# Substitutions in a minibinder against a GntR family regulator

An arginine, with a long aliphatic stem and a charged tip, projected from a helix at the binding site of the target, a DNA-binding GntR family transcriptional regulator from Nocardiopsis. All structures and outcomes here were computed by a predictive model, and real binding may differ.

Target sequence: MANTPEQPYLKVLNALRSAVDSGSLSPGDKYPSINELVKEHGVAPTTARRALTKLQEAGIAEPRHGIGWFVTVPPPPQATLEERVASLEVEVRELREQLDSRVS

Starting minibinder, 74 residues: SDDDDDDDEIVEAFARIFQKLLKNDDDNDADEKAFKNLLQKYRGNARRIQRKLKRRVPPLDRDVVEDLFKFYLS

The two are predicted to dock like this:
């Protein structure tokens, strides 16, 4: 399938998201390891890790130290991703203002 | 003075770039290039730097450090 150019982590994220949405990966299944994702997609390990972290933020991935990343059932939404981003943007803005006042 | 003092400053630089690579949602082409270039500059010390960097990161991130060093040193 021809793809548009994407940021590398989005390529990995979309592939994993599609596998979960299609049922090829089900809750309790193990996601590919970071090393497998690096080899499969040709991305840096930090890029592969970022994709998994995005899935974790969506509630559909969970790390188990020393074992790997696993598909989870997402919790009921209490705060959408947009609401969480908005809250973080406020925090970043406040921190930047504090830093700017100290520098100048 | 000692190699350890120089290593600590270098390891701190790696740690800062590594945190940006993990933390930022933006595409990090500049930070990836910075990490790669720094690692190539200090490749003779890479194993020591890797060990010290792993001690500065949470356990979940340590495998990522290992894989990142392998990725750019290959």

Initially, the binder's fourth helix lay across target P45, T46 and R49, its first helix met T46 and R49, and the loop after that helix reached K54. Each variant carried one substitution and was compared with the template, the best design at that point.

## L22E

Binder L22, in the first helix, rested against target T46 and R49. Replacing it with glutamate weakened predicted binding. The variant could not be placed reliably on the target, suggesting that a charge suited this position less well than leucine, even beside an arginine.

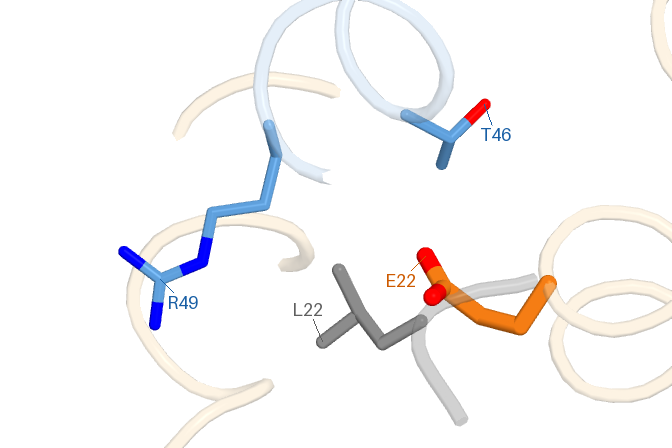
L22E beside target T46 and R49, with the old side chain in gray, the new one in orange and target residues in blue. Throughout, dashed lines are the polar contacts of just the one model drawn; the discussion ignores those that don't recur across predictions.

## F18M

Methionine replaced binder F18, a first-helix residue that touched target T46. The variant was a far poorer predicted binder, with no dependable bound arrangement. The rigid ring may have supported the contact or the binder's fold in a way that flexible methionine could not.

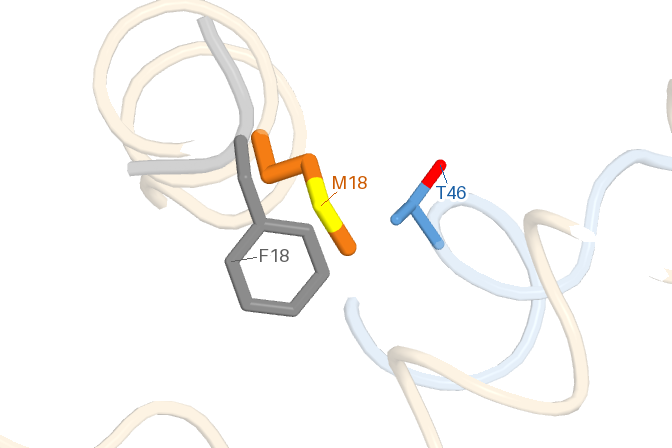
F18M near target T46, with the variant laid onto the earlier design's pose.

## D67A

In the fourth helix, binder D67 lay against target P45 and was changed to alanine. The substitution was predicted to be beneficial and entered the template. A67 still touched the proline, whose nonpolar ring probably suited a methyl group better than a carboxylate. Elsewhere, binder E32 gained a hydrogen bond to target T46, while binder F18 and L22 lost their packing against the target.

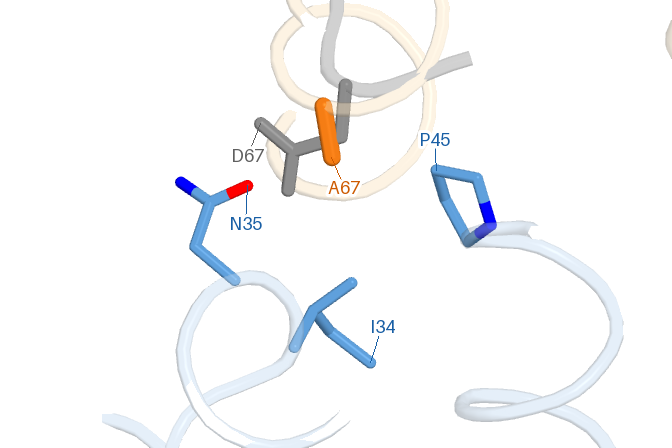
D67A with target I34, N35 and P45.

## N24E

Binder loop residue N24, which made a backbone hydrogen bond with target R50, was exchanged for glutamate. Predicted binding was weaker. The backbone bond persisted, but the salt bridge from binder D25 to target K54 disappeared. Extra negative charge may have disturbed an already acidic loop.

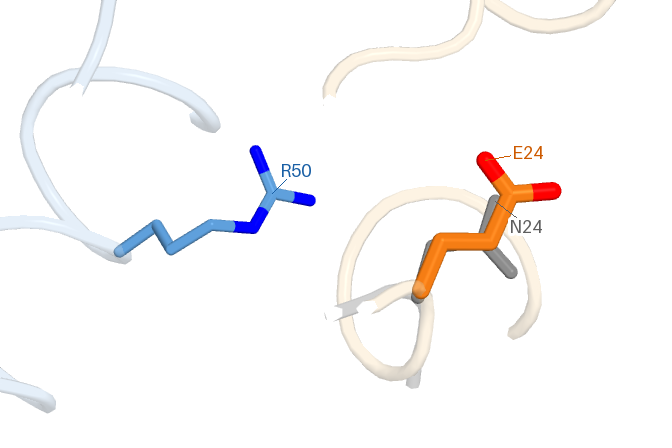
N24E with target R50.

## L22E on the D67A template

Glutamate again replaced binder L22, which now only grazed target T46 and R49. The change was predicted to be strongly deleterious, and no reliable complex emerged. Such light contacts did not explain the loss, so leucine may also have supported the binder's own structure.

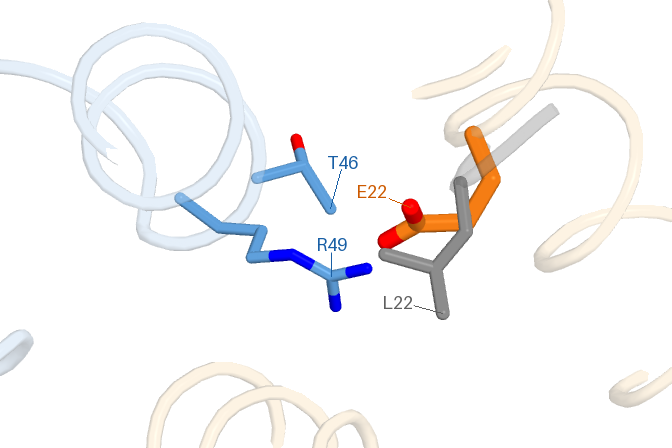
L22E with target T46 and R49.

## K70N

Binder K70, in the fourth helix, brushed target N35 and was replaced by asparagine. This gave a poorer predicted binder. N70 remained in marginal contact with N35, but the backbone hydrogen bond from binder L21 to target R50 was lost, as was the bridge from binder D25 to target K54. Asparagine's lower helix propensity or the loss of charge may have had an indirect effect.

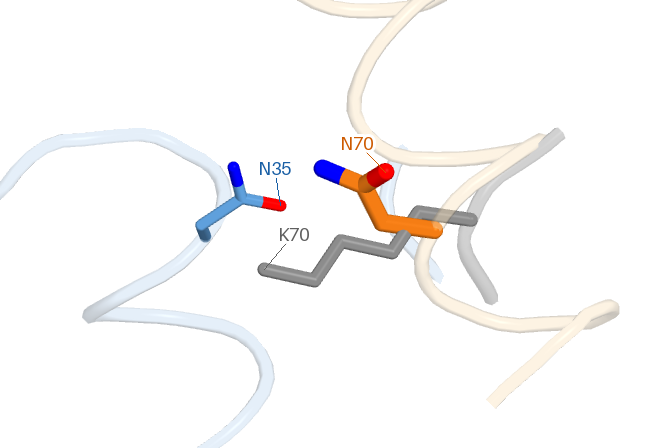
K70N with target N35.

## D26E

Binder D26, a loop residue with a backbone hydrogen bond to target R50, was lengthened to glutamate. Predicted binding was stronger, and the variant became the template. E26 kept that bond, hydrogen-bonded to target Q7 and lay against Q7 and Y9. The extra methylene apparently provided reach without altering the charge.

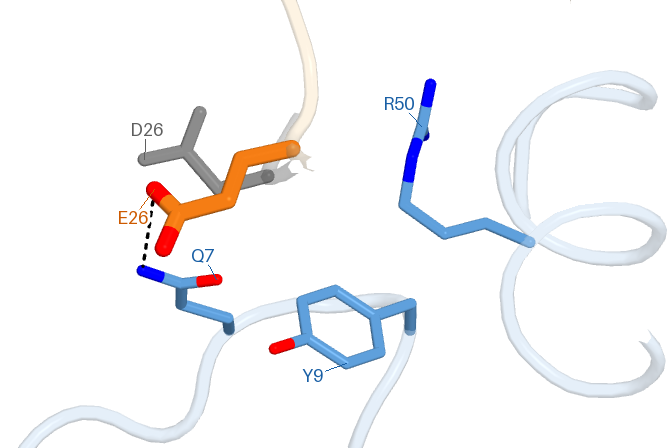
D26E with target Q7, Y9 and R50.

## V64L

Leucine replaced binder V64, which sat in the fourth helix against target I34, P45 and R49. Predicted binding was much weaker. L64 kept these partners and added T46, while binder L60 and D63 formed new polar contacts with target R49, and D63 also with W69. However, binder L21, D25 and F71 lost their respective links to target R50, K54 and V43. The larger side chain probably shifted the binder, trading distant contacts for local ones.

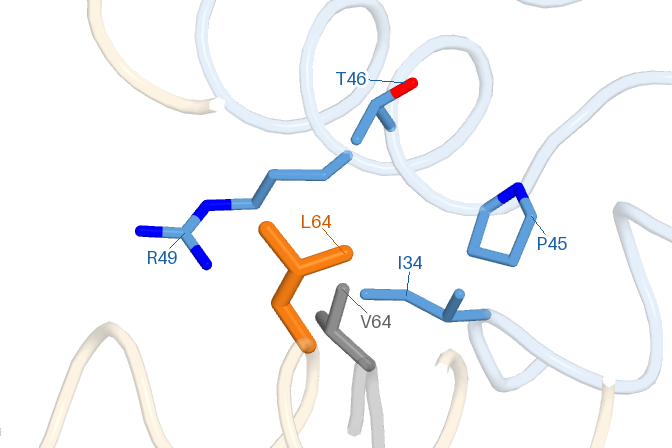
V64L with target I34, P45, T46 and R49.

## D27E

In the binder loop, D27 hydrogen-bonded to target T47 and formed a salt bridge with R50. Its substitution by glutamate was predicted to be deleterious. E27 found no lasting partner on the target, which suggested that the carboxylate's exact placement mattered as well as its charge.

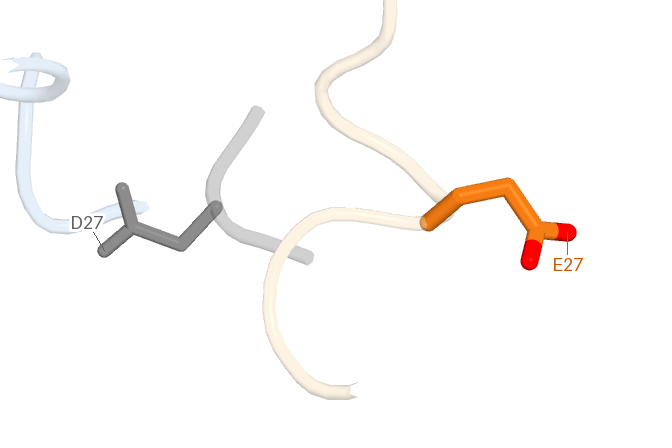
D27E with the old binder laid onto the new pose and no target residue near enough to draw.

## L22F

Binder L22, which touched target R49 in this template, was changed to phenylalanine. The result was a much poorer predicted binder, although F22 contacted both T46 and R49. The contacts alone did not account for this. Together with the glutamate variants, it pointed to a need for leucine's size and shape as well as its hydrophobicity.

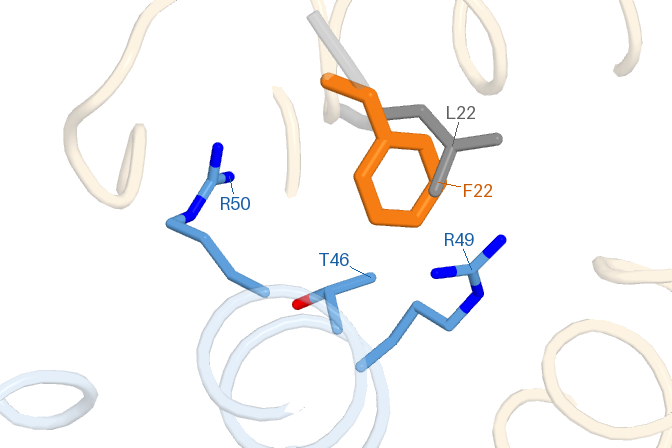
L22F with target T46, R49 and R50, showing the old binder laid onto the new pose.

## L60Y

Tyrosine replaced binder L60, which met target P63 and W69 near the start of the fourth helix. The substitution was predicted to be roughly neutral and was not retained. Y60 kept the P63 contact and exchanged W69 for H65, apparently an even trade.

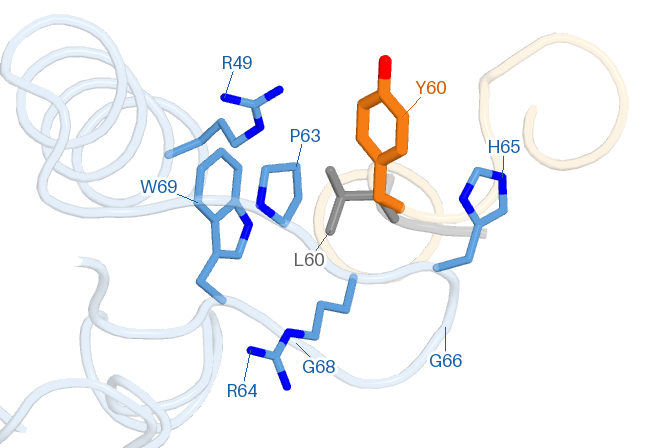
L60Y among target residues including R49, P63, H65 and W69.

## D61T

Binder D61, the fourth-helix residue that formed a salt bridge with target R49, was changed to threonine. Predicted binding was far weaker, and the binder's position became uncertain. Uncharged threonine could not reproduce the ion pair, which probably helped to locate this helix.

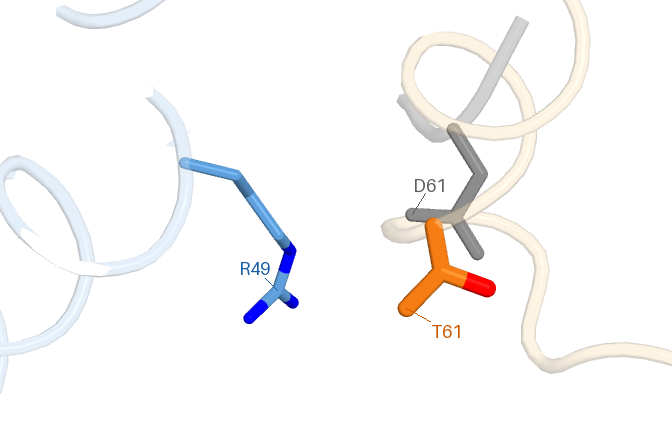
D61T with target R49.

## D27Y

Tyrosine was substituted for binder D27, the partner of target T47 and R50. It was predicted to be strongly deleterious, and no trustworthy binding mode was found. A bulky neutral ring presumably could not stand in for a compact carboxylate next to the arginine.

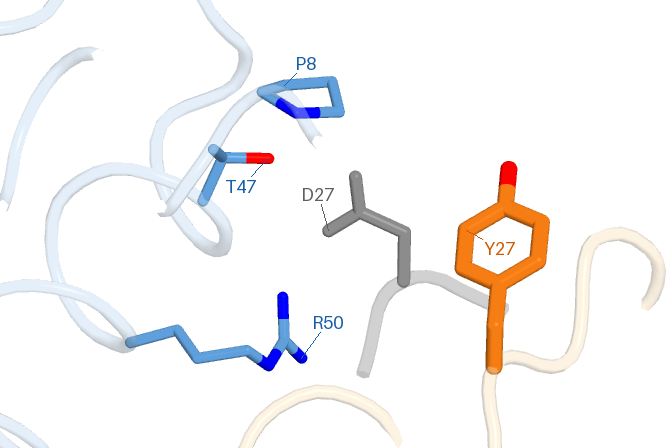
D27Y with target P8, T47 and R50, showing the variant laid onto the earlier design's pose.

## V64I

Binder V64, still against target I34, P45 and R49, was enlarged to isoleucine. The variant was a poorer predicted binder. I64 retained I34 and R49 but lost P45. Even with valine's branching preserved, an additional carbon seemed to fit less well.

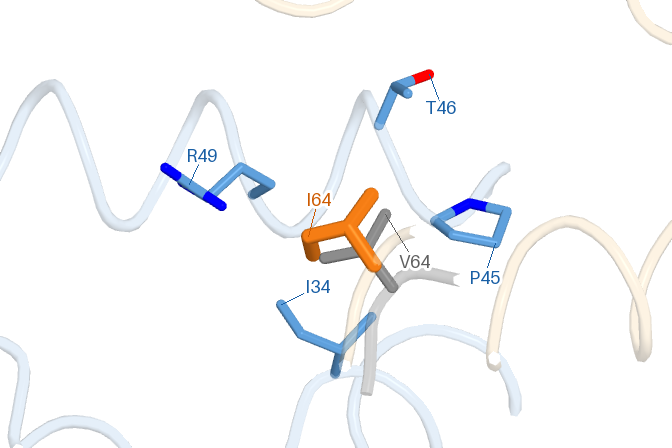
V64I with target I34, P45, T46 and R49.

## N24A

Alanine replaced binder N24, whose contact was the backbone hydrogen bond with target R50. This produced a better predicted binder, which became the template. A24 made the same bond, so that contact did not explain the gain. A small neutral side chain may have favored a suitable loop conformation without the charge that glutamate had added.

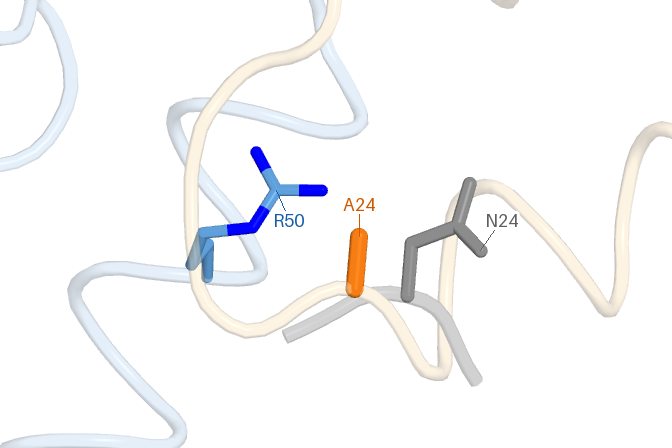
N24A with target R50.

## V64L on the N24A template

Binder V64 now contacted target P45, T46 and R49, and was again changed to leucine. Predicted binding weakened, though less sharply than with the earlier V64L. L64 had the same partners as valine, leaving no clear cause, but crowding would fit all the results at this position.

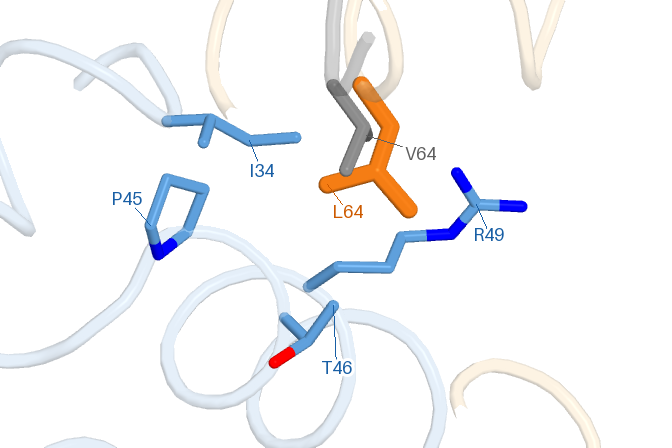
V64L with target I34, P45, T46 and R49.

## D27P

Proline replaced binder D27, which by now also engaged target Q7, P8 and Y9 alongside T47 and R50. The variant was a far poorer predicted binder. P27 touched only P8. Binder L21 and D25 also lost their bonds to target R50 and K54, and binder E26 came away from target Y9. Removing the carboxylate and constraining the backbone probably disrupted the wider loop.

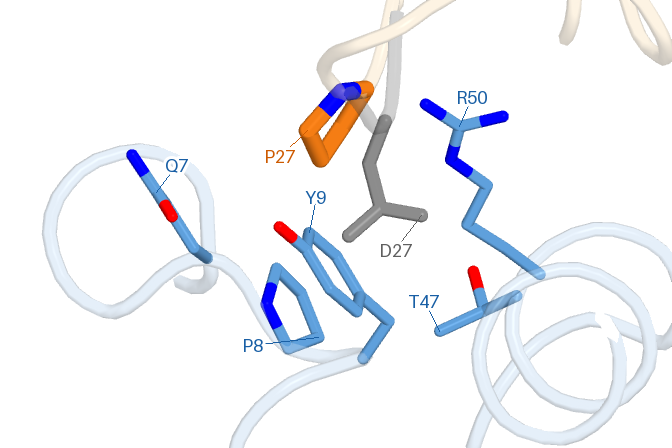
D27P with target Q7, P8, Y9, T47 and R50.

## The final design

The best design carried D67A, D26E and N24A. It was a far better predicted binder than the starting design, and its interface was modelled with confidence.

Final sequence: SDDDDDDDEIVEAFARIFQKLLKADEDNDADEKAFKNLLQKYRGNARRIQRKLKRRVPPLDRDVVEALFKFYLS

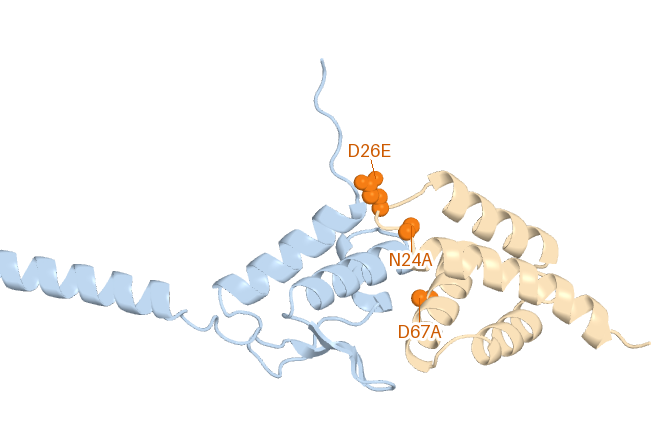
The final complex, with the target in pale blue, the binder in pale orange and side chains that differ from the start as orange spheres.

## What the predictions favored

The predictions favored a largely nonpolar helix face paired with an acidic loop. On the binder's fourth helix, V64, A67, L68 and F71 surrounded target P45, with valine preferred at 64 and alanine over aspartate at 67. Binder D61 supplied the negative charge for target R49, while position 60 accepted leucine or tyrosine. In the first helix, L21 contacted target T46 and R50, and binder F18 and L22 were preferred to their replacements despite little direct contact in the final complex.

In the binder loop, the favored residues were a small neutral alanine at 24, aspartate at 25 opposite target K54, glutamate at 26 reaching target Q7 and Y9, and the shorter aspartate at 27 against target T47 and R50. The predictions argued against replacing binder D27 or D61, enlarging V64, placing an acid at 22 or 24 or an aromatic ring at 22, and exchanging K70 for asparagine.